The antibody Fv studied here covers a patch of strands and loops, together with an adjoining helix, on a UPF0033 domain-containing protein from Betaproteobacteria. Every structure and every effect on binding below comes from computation, not measurement.

Target sequence: MSEPHSDETLDVIGLNCPMPILRAKKALAAMEAGKILKVLATDKNAPDDFAAFCRQTGHQLLQVHNGEDGVMQMWVKHR

Starting Fv: VH: DVQLQESGPGLVKPSQSLSLTCSVTGYSIFSGYVWSWIRQFPGNKLEWMGYILNERITRFNPSLKSRFSITRDTSKNQFFLKLNSVTTEDTATYYCTRRGIHQRYNIFWGQGTSVTVSS VL: DIQLTQTTSSLSASLGDRVTISCRASQDIDGFLNWYQQKPDGTVKLLIYYASRLASGVPSRFTASGSGRDYSLAISNLEQEDIATYFCQQVENTPLTFGGGTKLEIK

Modelled complex:
């Protein structure tokens, strides 16, 4: 199974809390409802932070993939 | 210490594909690094072409994505660019670079290889 | 895409001088700007990362500052080895982009 579809990609590799969430919030604000943002992150806290962010905003965290190189991929669907 | 060296043809005809190799010495290609191609046009303009982290994670400049790919061969300690359907506008010096996954700056650069696209 | 403008494409100065090279971004890049030196033979070296942080092995006569959209690199006490082209690069968002370069010549 290949990765989920995404409409935009946000590269926050090398950025730490709170930057990944702040950048994702900005990116999602420029996207239409139902569109999917793929996030590339290296902050170990990112999966938990994005889960909380999605709960608070109504966005949907579709999938988290913890990569072998310390890079995580997350797919966030705009509410 | 880590050294990067670009290699490939110096002359390519329009409509053909350009293939370049970046050879890495002094260290092995493995997890934790981001490998990039950057090119410099006549007149000095630099363009970030893209990077490969692994086979699942690549990012390309949107201006190139349909023509451009990056691959790697960890057993040969090399990564590659392929640029299809070249035109004279692809004439440039091509650089390969490395950065760590926690950095957004490139310390290690190859020396560059000059490519001319001409009939 | 984020565009970077180095309004001065070429500078001529004397040994011992101080020069300043400017870089302006088309939008706020939050200090995510690097400076590179390219020698005449084409070799490239990182000078400054994240607006103001001096890279290892770079002489302290190189300094940099800036925030938001406006950034600068200063070189004090110019030496012959400083003959090069200087590029800014934003790393706020992909595609990563470079300024047009500022070529420094010493009289």

Residues are numbered sequentially along each chain, not by an antibody numbering scheme. Binder residues are marked VH or VL, and unmarked residues belong to the target. Each trial edits the template, meaning the best design so far, and is compared with it.

## Trial 1

Problem: Classify the VH I101N/VL E92V variant as predicted to be affinity-enhancing, affinity-reducing, or neutral toward the target.

Solution: Affinity-reducing, by prediction. In the template, VH I101 in CDR-H3 rests against target T42 and G70 and shares a backbone hydrogen bond with G14. VL E92 in CDR-L3 forms a salt bridge with R23 on the helix. The edits remove both a hydrophobic side chain and a charge, and the variant cannot be placed reliably, so their effects cannot be separated.

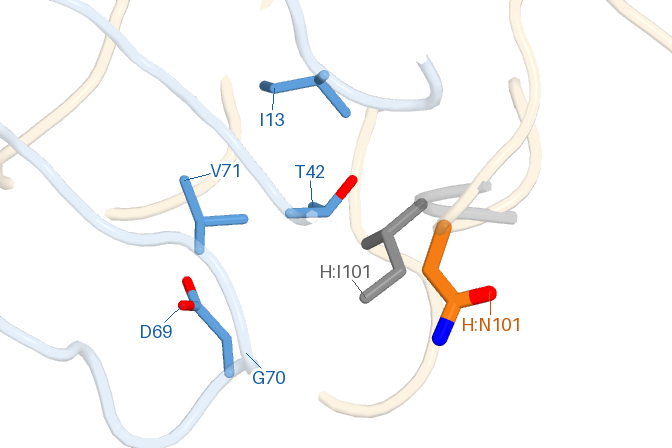
VH I101N is shown near target I13, T42, D69, G70 and V71, with the old side chain gray, the new one orange and target residues blue. The close-ups each come from a single predicted structure, whose polar contacts are dashed; some don't hold up in repeat predictions, and the text doesn't count them.

## Trial 2

Problem: Is VH S31G/I57T/R59G likely to be harmful to binding?

Solution: Yes, likely very harmful. VH S31 touches target D69, while in CDR-H2, VH I57 lies against V71 and Q73 and VH R59 against T9 and L40. All three side chains shrink, plausibly leaving the target's strands poorly covered, but no dependable pose emerges to show which loss matters.

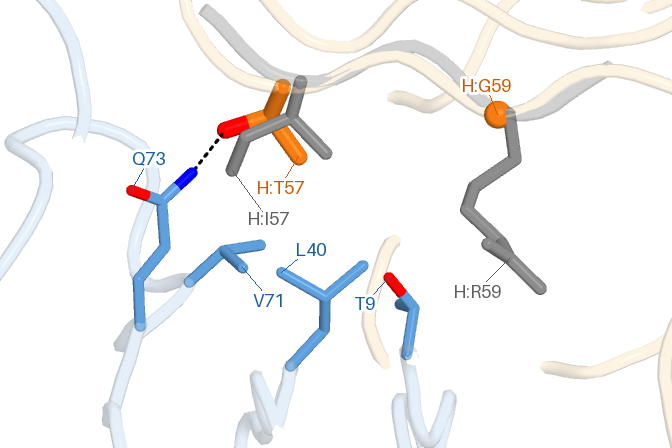
VH I57T/R59G is shown with target T9, L40, V71 and Q73.

## Trial 3

Problem: For predicted binding, is VH I101N alone an upgrade or a downgrade?

Solution: A large downgrade, with the pose left uncertain. Asparagine could still make the backbone bond to target G14, so the side chain is the likely cause. A polar amide is probably a poor substitute for isoleucine's hydrocarbon against T42 and G70.

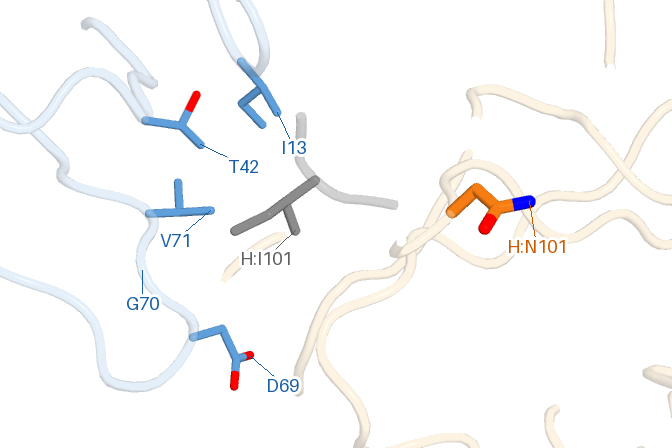
VH I101N is overlaid on the template's pose, beside target I13, T42, D69, G70 and V71.

## Trial 4

Problem: Classify VH Y51V as affinity-enhancing, affinity-reducing, or neutral in the prediction.

Solution: Strongly affinity-reducing, as modelled. VH Y51 in CDR-H2 makes a hydrogen bond to target D11. Valine has neither the hydroxyl nor the reach for this, and the complex no longer settles into a clear arrangement. The lost bond, the lost ring or both may be responsible.

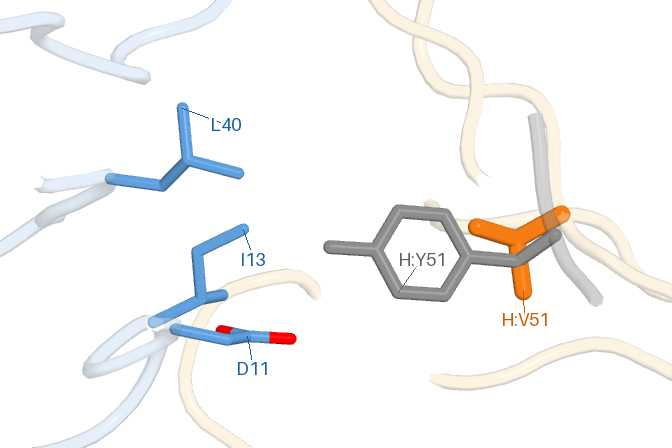
VH Y51V is shown with target D11, I13 and L40.

## Trial 5

Problem: Is VH V34L likely to be harmful to binding?

Solution: No, likely beneficial. VH V34 in CDR-H1 makes no lasting contact, whereas the longer leucine reaches target I13, a favorable hydrophobic pairing. VH R99 also gains a hydrogen bond to the I13 backbone. These gains appear to outweigh losing the contact of VH S31 with D69 and the salt bridge of VL D30 with R23. The edit joins the template.

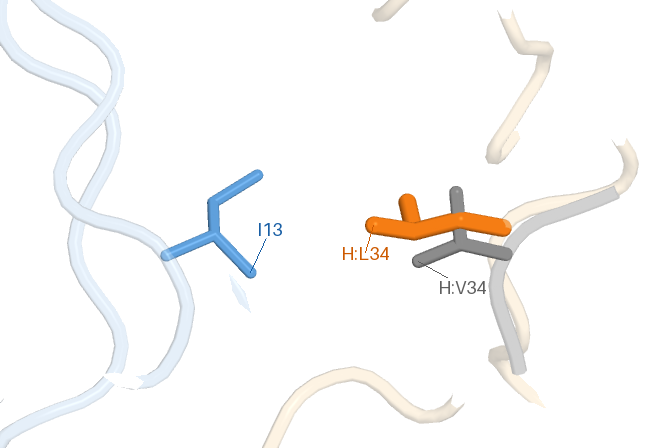
VH V34L is shown beside target I13.

## Trial 6

Problem: For predicted binding, is VH H102K/Q103G with VL E92L an upgrade or a downgrade?

Solution: A large downgrade. VH H102 and Q103 only graze the target around G14, but VL E92 holds R23 through a salt bridge and a backbone hydrogen bond. Removing that charge may be costly, and glycine may loosen CDR-H3. Without a trustworthy pose, neither explanation can be checked.

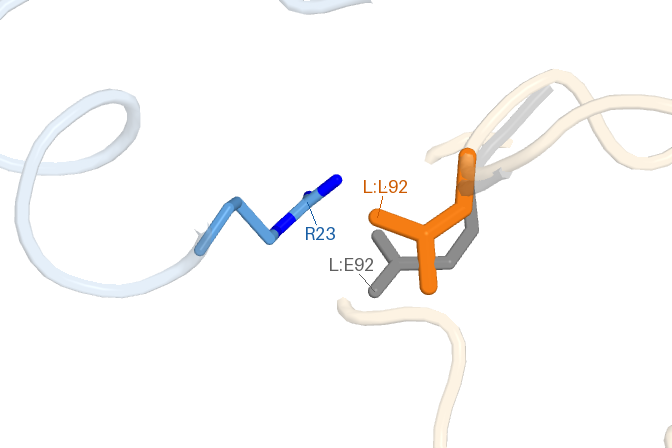
VL E92L is overlaid on the template's pose, next to target R23.

## Trial 7

Problem: Classify the predicted effect of VL F32Y as affinity-enhancing, affinity-reducing, or neutral.

Solution: Neutral in the model. VL F32 in CDR-L1 sits against target L15 and M19, and tyrosine keeps only the L15 contact. Either ring seems to suit this hydrophobic patch, and the hydroxyl finds no partner on the target. The template keeps phenylalanine.

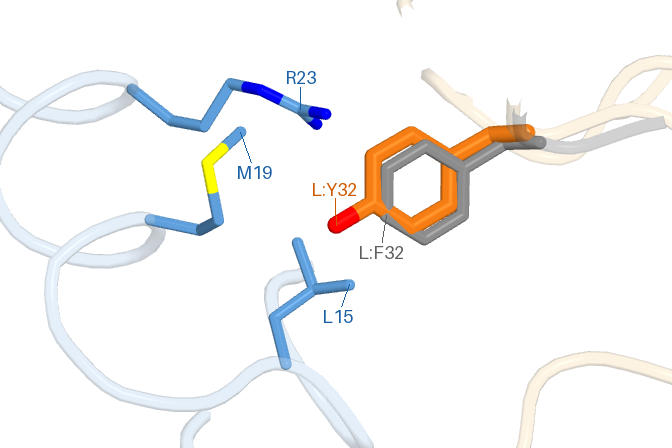
VL F32Y is shown with target L15, M19 and R23.

## Trial 8

Problem: Is VH H102K with VL D30Y/F32Y likely to be harmful to binding?

Solution: No, likely beneficial. VL D30 scarcely reaches target M19, whereas tyrosine lies against it, and VL Y32 covers both L15 and M19. VH K102, like the histidine before it, only brushes G14. VL E92 also meets M19 and VH R104 meets G14, though VH L34 slips off I13.

Aromatic rings pair well with methionine, so better burial of M19 is a plausible explanation, but no single edit can be credited. All three are carried forward.

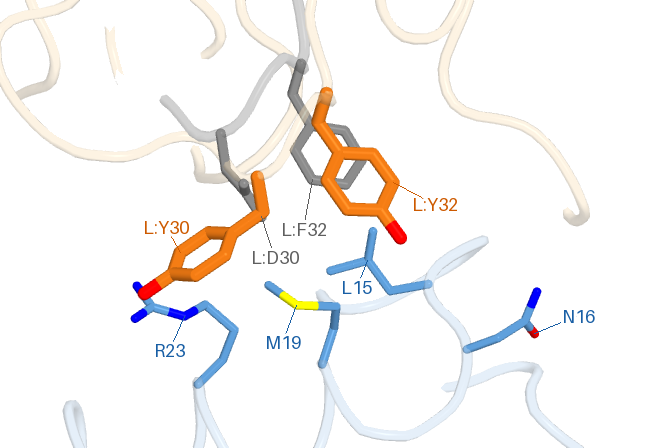
VL D30Y/F32Y is shown with target L15, N16, M19 and R23.

## Trial 9

Problem: For predicted binding, is VH R59Y/R99Y/R104I an upgrade or a downgrade?

Solution: A large downgrade, with no reliable placement on the target. VH R99 and R104 both hydrogen-bond to the backbone of target I13, VH R104 also lies along G14 and L15, and VH R59 covers T9 and L40. Replacing three arginines removes long, flexible hydrogen-bond donors and positive charge near the acidic D11, which probably suits this surface badly. Their separate shares are unknown.

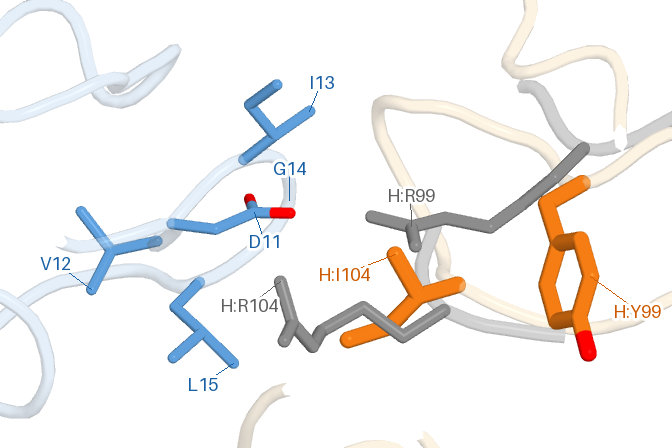
VH R99Y/R104I is overlaid on the template's pose, along target D11, V12, I13, G14 and L15.

## Trial 10

Problem: Classify VL E92L/N93E as predicted to be affinity-enhancing, affinity-reducing, or neutral.

Solution: Affinity-enhancing, by prediction. In the template, VL E92 touches target M19 and pairs with R23, which VL N93 hardly meets. Now VL E93 takes over the salt bridge while VL L92 presses against R23, so the arginine has both an opposite charge and a nonpolar neighbor. VL Q27 gains a hydrogen bond to K26, and VH L34 returns to I13.

Trial 6 also includes VL E92L but supplies no replacement acid, which may partly explain the contrast. Both edits enter the template.

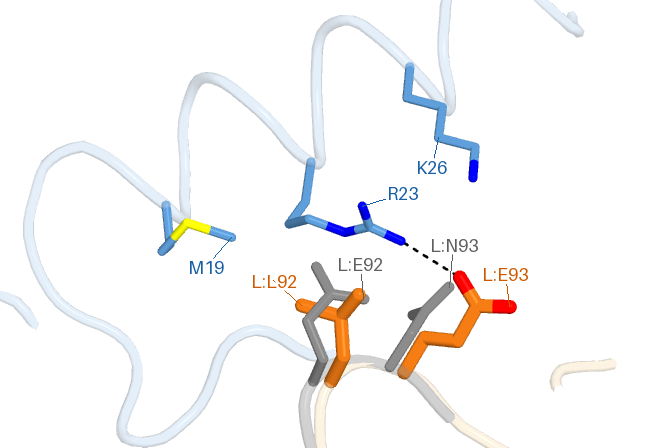
VL E92L/N93E is shown with target M19, R23 and K26.

## Trial 11

Problem: Is VH R59M/I101L/Q103G likely to be harmful to binding?

Solution: No, likely neutral. VH M59 keeps target T9 and trades L40 for D11. VH L101 keeps V71 and the backbone bond to G14, exchanging T42 and G70 for I13. VH G103 gives up only glancing contacts. Elsewhere, VH I57 picks up L40 and VH R99 forms a salt bridge with D11, while VL T94 leaves D11. The exchanges seem to balance, and the template stays.

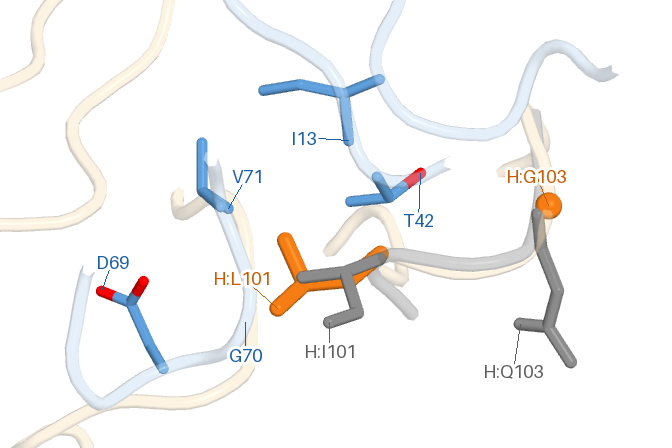
VH I101L/Q103G is shown with target I13, T42, D69, G70 and V71.

## Trial 12

Problem: For predicted binding, is VH S31G/I101M with VL Y30K an upgrade or a downgrade?

Solution: A large downgrade, and the binder sits differently. VH M101 touches target V71 and Q73 but lacks isoleucine's backbone bonds to G14 and T42. VL K30 loses tyrosine's hold on M19, and its charge may be unwelcome near R23. VH G31 trades a faint D69 contact for a backbone bond to K38. Since the whole pose shifts, the blame cannot be assigned to one edit.

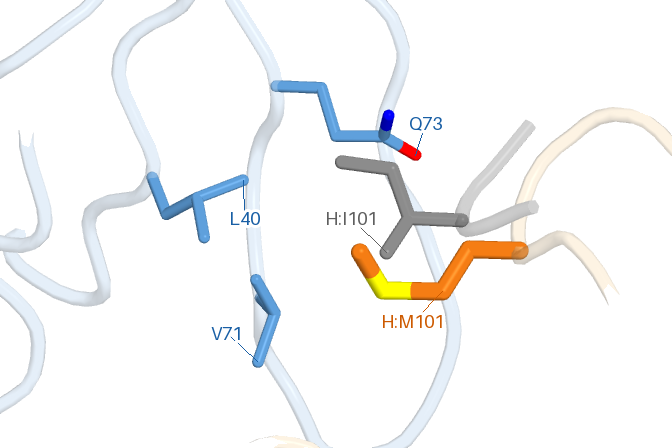
VH I101M is shown with the template overlaid on the variant's pose, near target L40, V71 and Q73.

## Trial 13

Problem: Classify VL T94E as affinity-enhancing, affinity-reducing, or neutral in the prediction.

Solution: Affinity-reducing, as modelled. VL T94 in CDR-L3 rests against target D11. Glutamate keeps the contact but brings two negative charges together, so repulsion is the likely cause. VL E93 gains some packing with R23, but VL Q27 loses its bond to K26 and VH I57 leaves Q73.

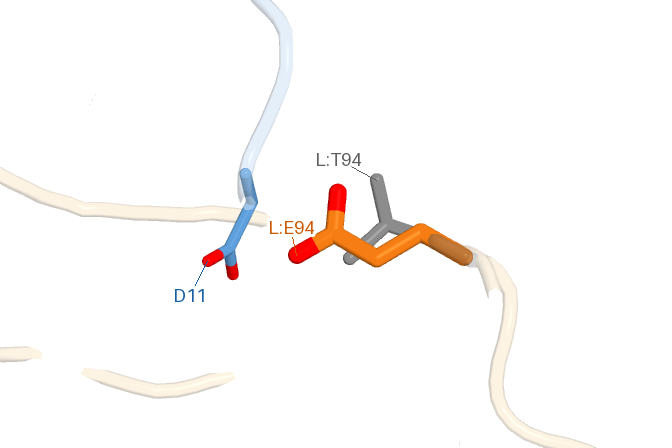
VL T94E is shown beside target D11.

## Trial 14

Problem: Is VH K102G likely to be harmful to binding?

Solution: Yes, likely very harmful. In the current template, VH K102 hydrogen-bonds to the backbone of target T42, while glycine makes no lasting contact. The neighboring VH I101 also loses its backbone bonds to G14 and T42, and new contacts around L15, N16 and L40 do not compensate. Histidine serves here earlier without the T42 bond, so the damage may owe much to glycine loosening the loop.

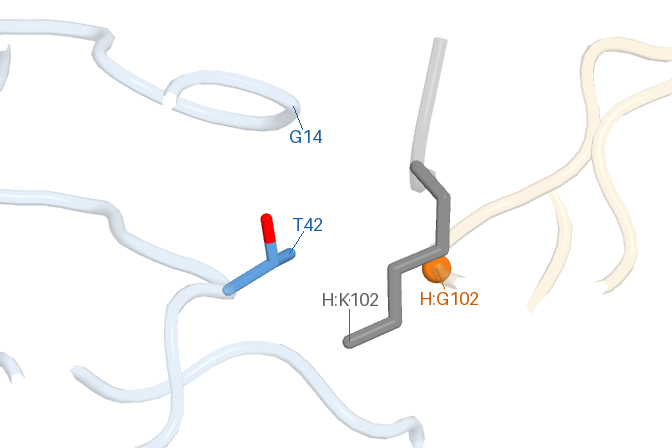
VH K102G is shown with target G14 and T42.

## Trial 15

Problem: For predicted binding, is VH T58R/I101L an upgrade or a downgrade?

Solution: Neither; a sideways move. Neither residue at VH 58 engages the target. VH L101 has fewer neighbors than isoleucine but keeps target V71 and both backbone bonds, again suggesting that a branched hydrophobic side chain fits. VH R56 gains a salt bridge with D69 and VH R104 meets V12, while contacts with I13 and Q73 lapse elsewhere. Neither edit is kept.

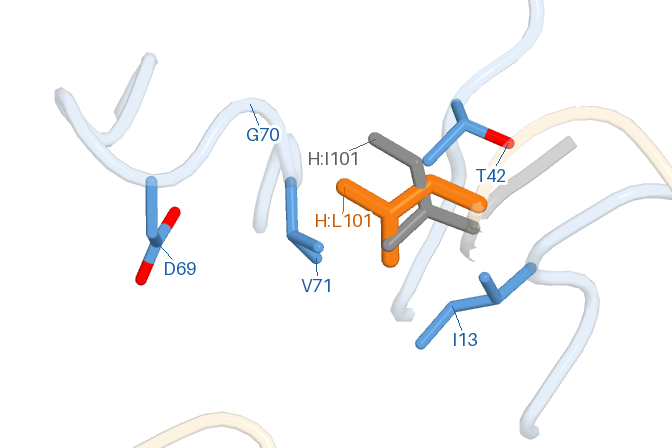
VH I101L is shown with target I13, T42, D69, G70 and V71.

## Trial 16

Problem: Classify the predicted effect of VH R99N with VL E93Q as affinity-enhancing, affinity-reducing, or neutral.

Solution: Strongly affinity-reducing in the model. The shorter VH N99 loses arginine's bond to the target I13 backbone. VL Q93 resembles glutamate in shape but lacks its charge, and the R23 salt bridge fades to a slight touch. Other contacts reshuffle too. Two polar anchors go at once, and either could account for the drop.

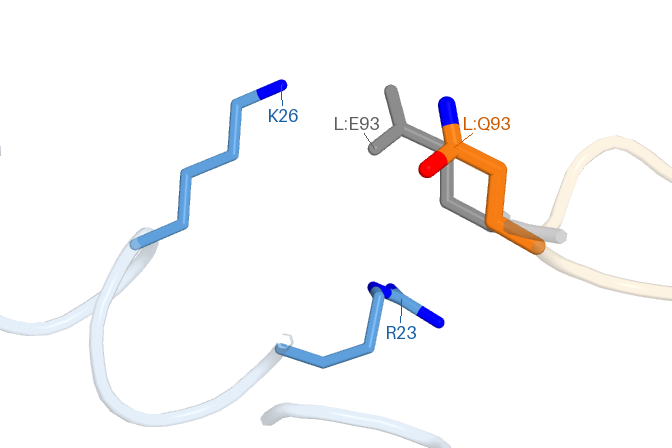
VL E93Q is shown with target R23 and K26.

## Trial 17

Problem: Is VH G32R likely to be harmful to binding?

Solution: No, likely neutral. VH G32 in CDR-H1 just skims target D69. Arginine leans against it but forms no salt bridge, which may be why the opposite charge brings no clear gain. The template keeps glycine.

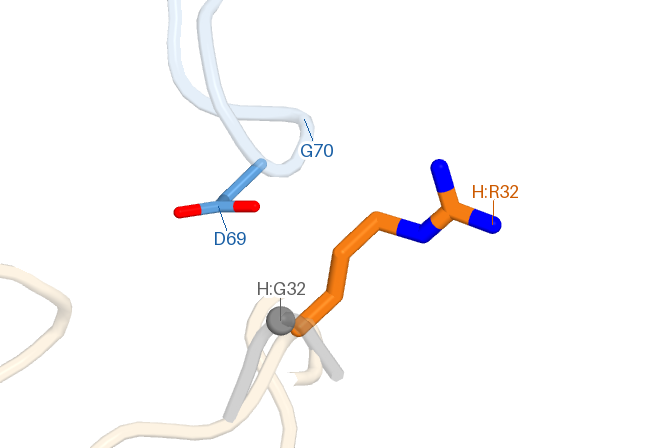
VH G32R is shown with target D69 and G70.

## Trial 18

Problem: For predicted binding, is VH R56S/R99H an upgrade or a downgrade?

Solution: A downgrade. VH S56 loses arginine's salt bridge with target E3, and VH H99 loses the bond to the I13 backbone, probably because both are too short. VH R59 shifts from T9 into a salt bridge with D11, but this does not rescue the variant. Either edit may be responsible.

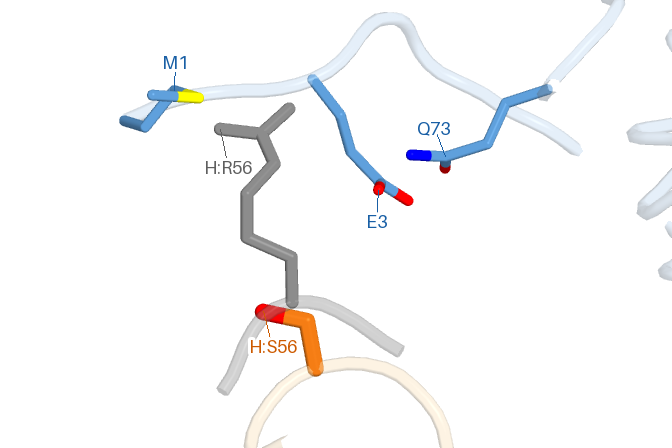
VH R56S is shown with target M1, E3 and Q73.

## What the target wants

The best design overall comes from trial 10. It carries VH V34L/H102K and VL D30Y/F32Y/E92L/N93E, and is predicted to bind far better than the starting Fv.

Final Fv: VH: DVQLQESGPGLVKPSQSLSLTCSVTGYSIFSGYLWSWIRQFPGNKLEWMGYILNERITRFNPSLKSRFSITRDTSKNQFFLKLNSVTTEDTATYYCTRRGIKQRYNIFWGQGTSVTVSS VL: DIQLTQTTSSLSASLGDRVTISCRASQDIYGYLNWYQQKPDGTVKLLIYYASRLASGVPSRFTASGSGRDYSLAISNLEQEDIATYFCQQVLETPLTFGGGTKLEIK

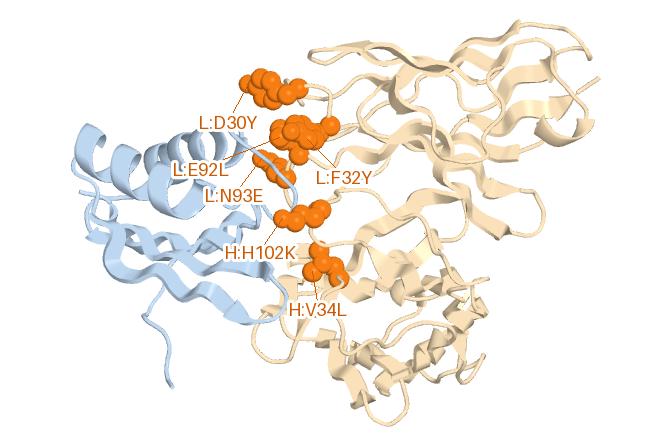
The whole final complex is shown with the target pale blue, the binder pale orange and side chains that differ from the start as orange spheres.

Around the target's D11 to L15 stretch, the predictions favor hydrogen-bond donors backed by hydrophobic packing. VH Y51 bonds to D11, VH L34 meets I13, and arginines at VH 99 and 104 grip the backbone, with VH R104 also pairing with D11. The arginines are only ever changed alongside other edits, so their individual importance is less certain.

Next to that stretch, the predictions favor isoleucine or leucine at VH 101, against V71 and bonded to the G14 backbone, with lysine beside it at VH 102. Over the strands, they favor substantial side chains: isoleucine at VH 57, and arginine or perhaps methionine at VH 59.

Toward the helix, they favor aromatic rings at VL 30 and 32 to cover M19 and L15, and an acid for R23, best supplied by VL E93 with leucine at VL 92.

They disfavor asparagine at VH 101, glycine at VH 102, valine in place of VH Y51, and an acid at VL 94 facing D11. Combinations that remove VH R99 or leave R23 without an acidic partner are also consistently predicted to bind worse.